User: How does a nanobody grip a site where greasy and charged side chains lie intermixed across helices and strands? The target is a DUF1330 domain-containing protein from Pseudomonadota.

Target: MSKQKGYIYAELVVNDSAYFFNEYMPRVRPVLEQYDAKFLIGQDDPQVIEGGRDVKRVVFIEFDSPERAREFYYSKDYQDVIQYRFDSASAHLYLLDGIET

Starting nanobody: QVQLVESGGGLVQAGGSLRLSCAASGRTDIINAMGWFRQAPGKEREFVAAISRSGGSTYYADSVKGRFTISRDNAKNTVYLQMNSLKPEDTAVYYCAASWENVGTGRKEYWVFYWGQGTQVTVSS

In silico complex, binder last:
């Protein structure tokens, strides 16, 4: 059977860097570990080639399946901490289905 | 989970050398960079050095450039910090650090996903 990965891709503007990294990230990391998440990209200040968005941080996170990525995002554990992200950053965040390989 | 265990700290006279080691275990496949931070009494923890998974990219704090060298042995999942020409100002607890993120973007404490317990380095005059 084909293996299909799931993904979270996000473009962020981190408005309060101290709050985001000291309050949000430490709380979300255990939840990400519980869902076996793997960072493929975690980068500040990406080089913007085209487009009009203000982007300060990009993350690209892989999960074992699209269903697993959705389970993470909608989980009680993540939803209990999501307000810390809303309080410190704005985002364009996507749940994505990987191409079957 | 990832565990980091430091070793190699101690007391040394100014001008001397020490080599710190940090062995990583657990889910090391998710670690993209490792490094060292240090904390002197009454000061905030500060970046010292970092190295990429391949060892191809290294970064140093200005205060240690030319004196400290970070390296790694991927077969042992171990990172080393060779500290030469030590000064009393280098006295601190040295913490091994590991991150899920790119080595080139994080020189701040918040880049760190996992910390070791720390090893004391004391440089006497």
């Amino acid at each position: 059977m084909s293996k299909q990965k799931g993904y979270i891709y996000a473009e962020l503007v981190v408005n309060d860097s101290a709050y985001f990294f000291n309050e949000y990230m430490p709380r979300v990391r255990p939840v990400l570990e519980q869902y076996d998440a793997k960072f493929l990209i975690g980068q500040d200040d990406p080089q913007v080639i085209e487009g009009g968005r203000d982007v300060k941080r990009v993350v690209f996170i892989e999960f074992d399946s699209p269903e697993r990525a959705r389970e993470f995002y909608y989980s009680k554990d993540y939803q209990d901490v999501i307000q810390y992200r809303f309080d410190s950053a704005s985002a364009h965040l996507y749940l994505l289905d990987g191409i079957e390989t | 989970q990832v565990q980091l265990v430091e070793s190699g700290g101690g007391l040394v006279q100014a001008g001397g050398s020490l080599r710190l080691s940090c062995a990583a275990s657990g889910r090391t496949d998710i670690i993209n960079a490792m490094g060292w931070f240090r904390q002197a009494p009454g000061k905030e923890r500060e970046f010292v050095a970092a190295i990429s998974r391949s060892g191809g990219s290294t970064y140093y704090a200005d205060s240690v450039k030319g004196r400290f060298t970070i390296s790694r042995d991927n077969a042992k999942n171990t990172v080393y910090l060779q500290m030469n020409s030590l000064k009393p100002e280098d006295t601190a607890v040295y913490y091994c650090a590991a991150s899920w993120e790119n080595v080139g973007t994080g020189r701040k404490e918040y880049w760190v996903f996992y910390w070791g317990q720390g090893t004391q380095v004391t440089v006497s005059s």

Advisor: In general, it must cover nonpolar surface without stranding polar groups. All structures and outcomes here come from computation rather than experiment. Numbering is sequential along each chain, not by an antibody scheme.

User: Is the nanobody mutant Glu101→Gln/Tyr110→Trp worse at binding than the start?

Advisor: Yes, it is predicted to be worse. These CDR3 swaps remove a charge and enlarge a ring, but neither design docks reliably, so contacts cannot explain the loss.

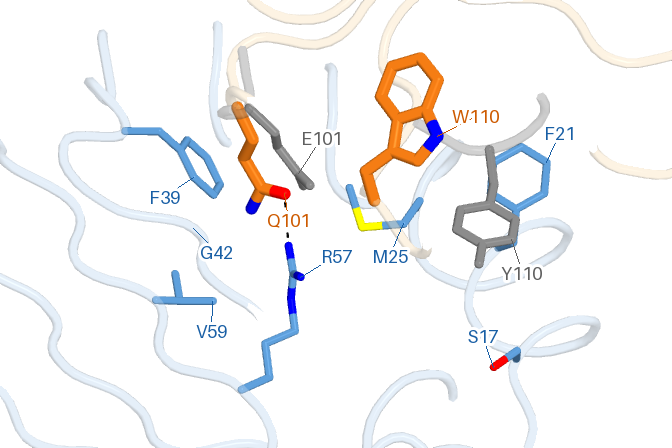
Glu101→Gln/Tyr110→Trp near target Phe21 and Arg57, with old side chains gray, new ones orange and target residues blue. In every panel, a dashed line is a polar contact in that particular model; the text counts only contacts that most of the models share.

User: Would Arg27→Ser/Phe113→Gly bind any differently from the start?

Advisor: Yes, more weakly, by prediction. CDR1 and CDR3 each lose a large side chain, though without a dependable pose the cause is unclear.

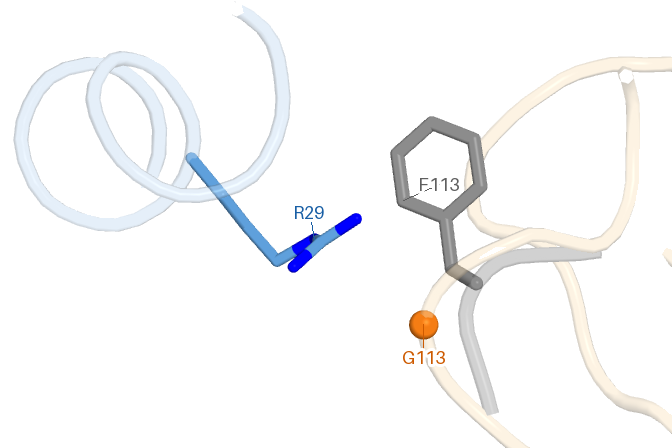
Phe113→Gly near target Arg29, with the old binder laid onto the new pose.

User: Would Ile30→Ser/Tyr110→Glu hurt binding?

Advisor: No, the prediction shows no real effect, and the start remains the running best. A defined pose does emerge: binder Glu110 rests against target Phe21 and hydrogen-bonds through its backbone to target Arg29. Binder Ser30 finds no lasting partner.

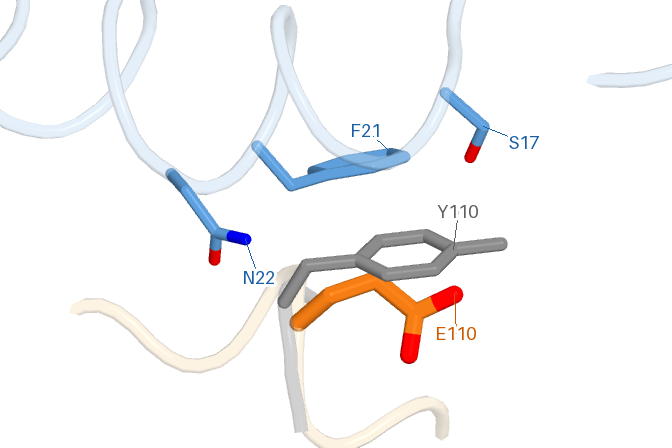
Tyr110→Glu near target Ser17, Phe21 and Asn22.

User: What's the verdict on Ile30→Ser/Tyr110→Glu/Phe113→Trp?

Advisor: Favorable: much stronger predicted binding, making this the running best. Only Trp113 distinguishes it from the previous mutant, so that swap earns the credit in this background. Its broad indole lies against target Met25, Arg29 and Phe39, plausibly bridging helix and strand better than phenylalanine can.

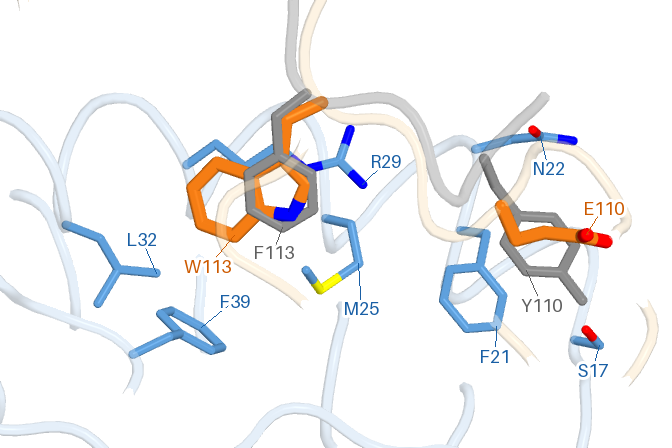
Tyr110→Glu/Phe113→Trp near target Phe21, Met25, Arg29 and Phe39.

User: Pick the word for Arg27→Lys/Glu110→Phe: stronger or weaker?

Advisor: Stronger, by a large predicted margin, and both swaps carry forward. Local contacts don't explain it. Binder Arg27 bonds to target Asp36 and the Glu33 backbone, whereas lysine only grazes Asp36, and binder Phe110 loses the glutamate's contacts. The gain may come from a shifted pose, which brings binder Trp100 onto target Arg29 and binder Trp111 onto target Val14 and Phe20.

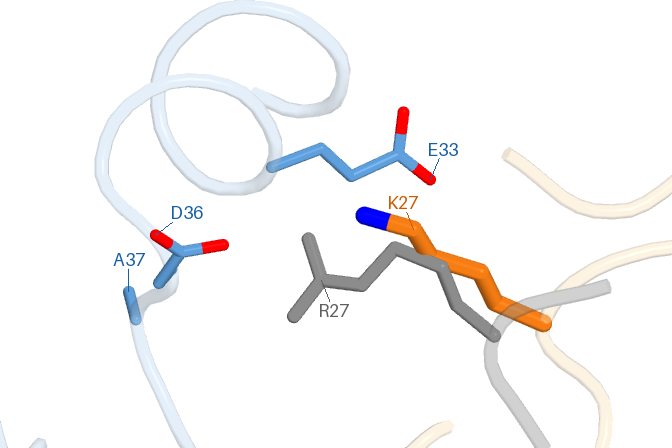
Arg27→Lys near target Glu33, Asp36 and Ala37.

User: Does Glu101→Gly/Arg107→Leu still hold on as well?

Advisor: No, it is predicted to hold far less well, with no settled pose. Binder Glu101 contacts target Phe39 and Gly42 and pairs with target Arg57, while binder Arg107 only skims the surface. Losing that salt bridge is the likelier cause, though neither swap is isolated.

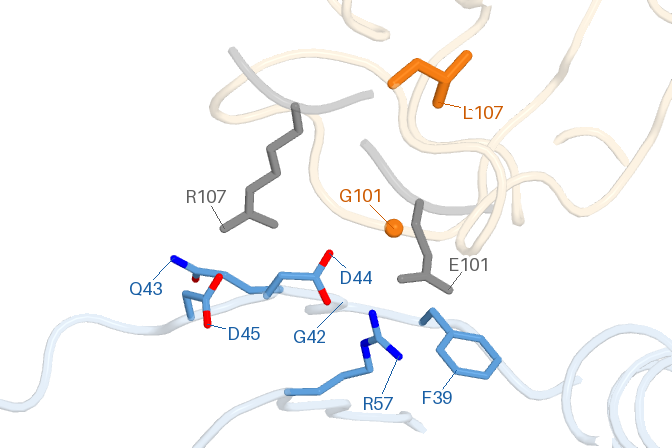
Glu101→Gly/Arg107→Leu near target Phe39, Asp44 and Arg57.

User: Is Glu101→Ala/Tyr114→Leu worse than the running best?

Advisor: Yes, far worse in the model, and docking becomes uncertain. Alanine, like glycine, cannot pair with target Arg57. Leucine replaces a tyrosine that leans on target Arg29 and hydrogen-bonds to target Glu33, so either loss could matter.

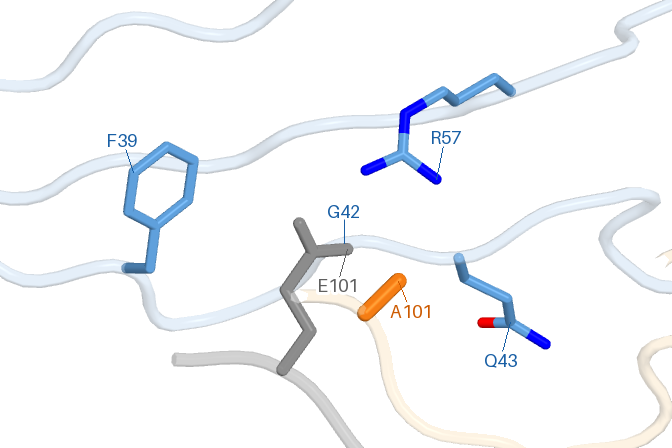
Glu101→Ala near target Phe39, Gly42 and Arg57.

User: Would Arg107→Lys/Tyr114→Glu bind any differently?

Advisor: Yes, much more weakly by prediction, without a reliable pose. Lysine preserves the charge at a marginal contact. Suspicion therefore falls on binder position 114, where an acid replaces the ring and may repel target Glu33.

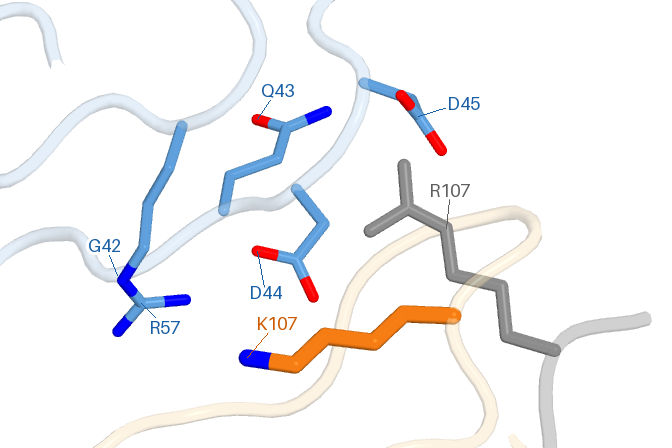
Arg107→Lys near target Gln43, Asp44 and Asp45.

User: Would Gly106→Ile/Phe110→Glu hurt?

Advisor: No, it is predicted to help, and this becomes the running best. Unlike phenylalanine, binder Glu110 touches target Phe21 and makes the backbone hydrogen bond to target Arg29. The pose shifts, with binder Lys27 and Asn32 bonding to the backbones of target Glu33 and Phe39, respectively. Binder position 106 has no stable contact before or after, though isoleucine might stiffen the loop. The credit cannot be divided.

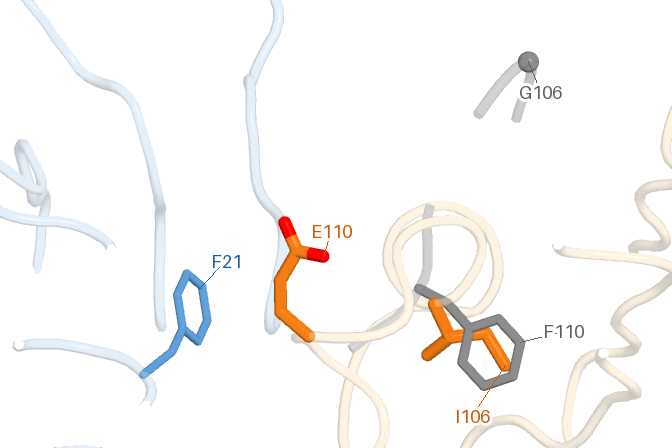
Gly106→Ile/Phe110→Glu with target Phe21, the old binder laid onto the new pose.

User: What's the verdict on Asn102→Tyr/Val112→Gln?

Advisor: Unfavorable: far weaker predicted binding, and no clear pose. Binder Asn102 fits against target Gly42 and Gln43, bonding to the glycine's backbone through both its own backbone and its side chain. A bulky tyrosine may spoil that fit. Binder Val112 only brushes target Arg29, making it the lesser suspect.

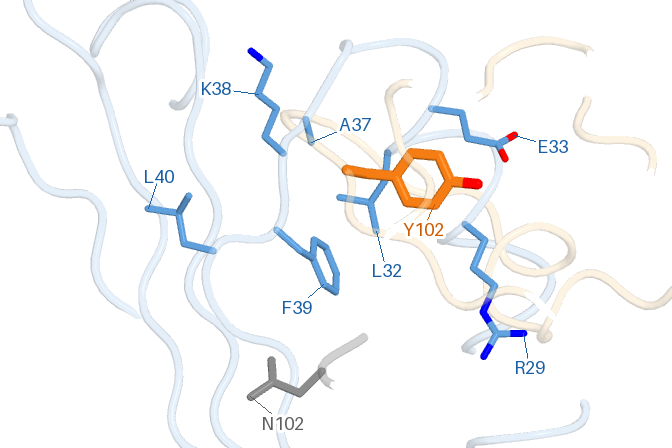
Asn102→Tyr with target Leu32, Phe39 and Leu40, the mutant laid onto the earlier design's pose.

User: Stronger or weaker for Ala33→Ser/Lys108→Ser/Trp113→Leu?

Advisor: Much weaker, the model says. Binder Lys108's salt bridge to target Asp44 disappears, and binder Leu113 keeps target Arg29 but misses Phe39, which the tryptophan reaches. Both losses plausibly contribute. Binder position 33 makes no consistent contact either way.

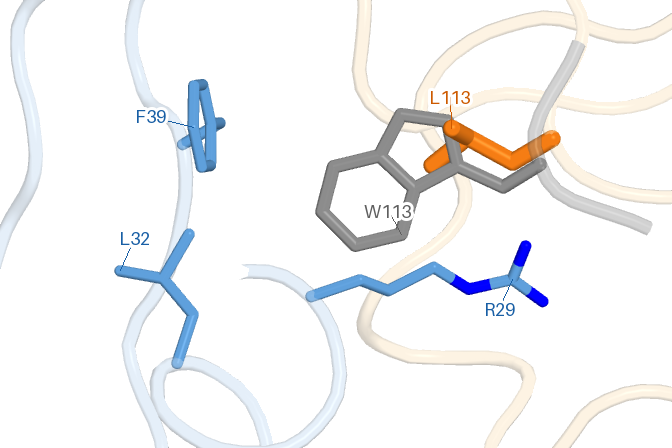
Trp113→Leu near target Arg29, Leu32 and Phe39.

User: Does Trp100→Phe/Trp111→Tyr hold on as well as the running best?

Advisor: No, its predicted hold is far poorer. Binder Trp100 covers target Leu32, Glu33, Ala37 and Phe39, while phenylalanine reaches only Glu33. Binder Trp111 spans target Phe20, Phe21, Met25, Asp44 and Arg57, while tyrosine keeps Phe21 and Asp44, adding a hydrogen bond to the latter. Smaller rings apparently leave too much nonpolar surface uncovered.

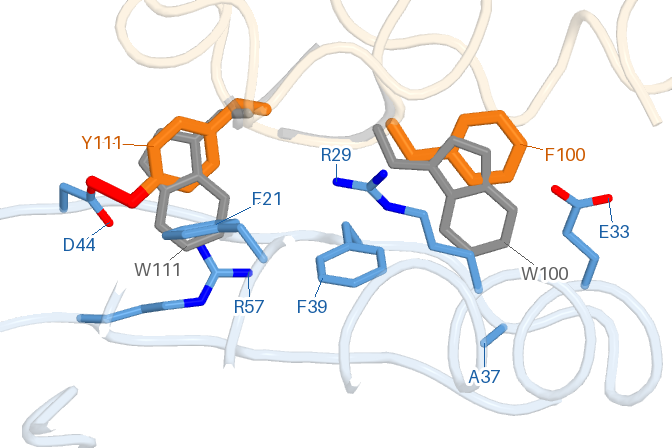
Trp100→Phe/Trp111→Tyr near target Phe21, Glu33, Phe39 and Asp44.

User: Is Asn32→Gly/Asn102→Val worse at binding?

Advisor: Yes, it is computed to be far worse, with no trustworthy pose. Both asparagine side chains hydrogen-bond to the target's backbone, at Phe39 and Gly42. Neither replacement offers such a group, which probably loosens the grip on that strand.

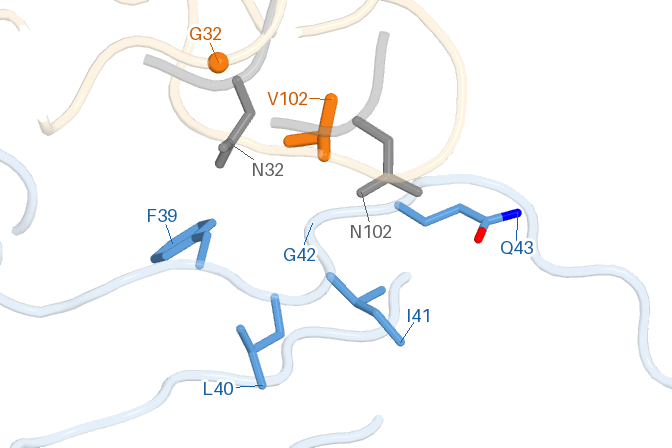
Asn32→Gly/Asn102→Val near target Phe39 and Gly42, the mutant laid onto the earlier design's pose.

User: Would Ser30→Met/Asn32→Gly/Tyr114→Asp bind any differently?

Advisor: Yes, far more weakly in the model. Methionine settles against target Glu33, whereas serine only grazes target Ala37, and aspartate pairs with target Arg29. Those gains apparently cannot repay the lost hydrogen bonds from binder Asn32 to target Phe39 and from binder Tyr114 to target Glu33.

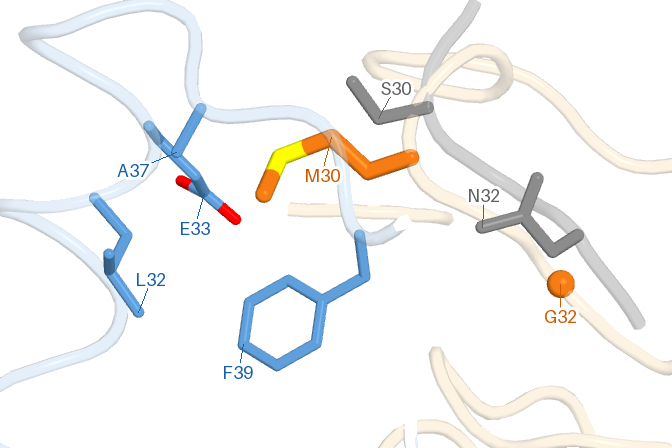
Ser30→Met/Asn32→Gly near target Glu33, Ala37 and Phe39.

User: Would Trp111→Pro/Tyr114→Phe hurt?

Advisor: Yes, it's predicted to hurt badly. Of the tryptophan's partners, proline retains only target Phe21, and phenylalanine lacks the hydroxyl that bonds to target Glu33. The pose also shifts and binder Thr105 and Glu110 each lose a hydrogen bond, perhaps because proline reshapes the loop.

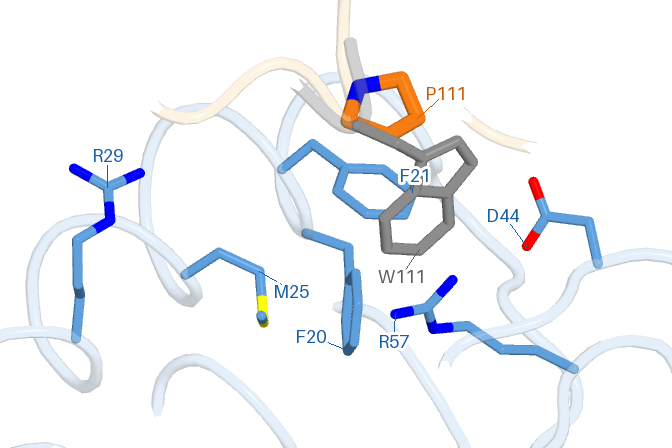
Trp111→Pro near target Phe20, Phe21 and Met25.

User: What's the verdict on Lys108→His/Glu110→Ile/Trp113→Gln?

Advisor: Unfavorable: much weaker predicted binding. Histidine, usually neutral, gives up the salt bridge to target Asp44. Isoleucine still meets target Phe21, but the backbone bond to target Arg29 is gone. Glutamine, like leucine earlier, touches target Arg29 without reaching Phe39. Any of the three could contribute.

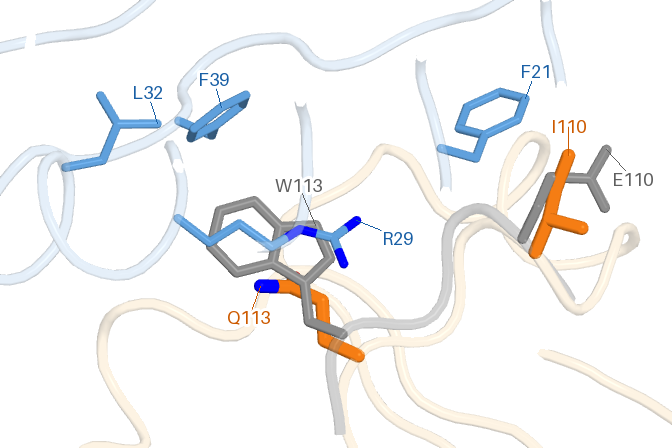
Glu110→Ile/Trp113→Gln near target Phe21, Arg29 and Phe39.

User: Which design comes out best overall?

Advisor: The one carrying Arg27→Lys/Ile30→Ser/Gly106→Ile/Tyr110→Glu/Phe113→Trp, which has a confidently modelled interface and far stronger predicted binding than the start.

Final nanobody: QVQLVESGGGLVQAGGSLRLSCAASGKTDSINAMGWFRQAPGKEREFVAAISRSGGSTYYADSVKGRFTISRDNAKNTVYLQMNSLKPEDTAVYYCAASWENVGTIRKEEWVWYWGQGTQVTVSS

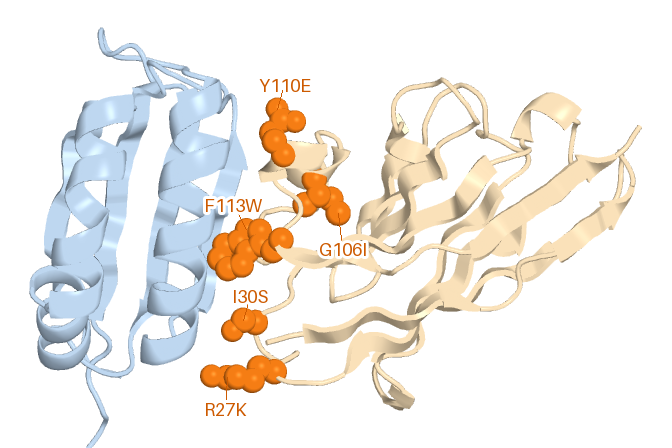
The final complex, with the target pale blue, the binder pale orange and side chains differing from the start as orange spheres.

User: What does this target want from a binder?

Advisor: The predictions favor a CDR3 with tryptophans at 100, 111 and 113, covering the nonpolar surface around target Phe20, Phe21, Met25, Leu32 and Phe39. Around them, they favor complementary charges: binder Lys27, Glu101 and Lys108 opposite target Asp36, Arg57 and Asp44, respectively. The binder's compact polar Asn32, Asn102 and Thr105 bond to target backbone, its Tyr114 to target Glu33, and its Glu110 backbone to target Arg29.

They disfavor shrinking the tryptophans, removing the CDR3 salt bridges, or replacing the asparagines or Tyr114. Only Trp113's benefit is isolated, so the other preferences are inferences from contacts and combined swaps.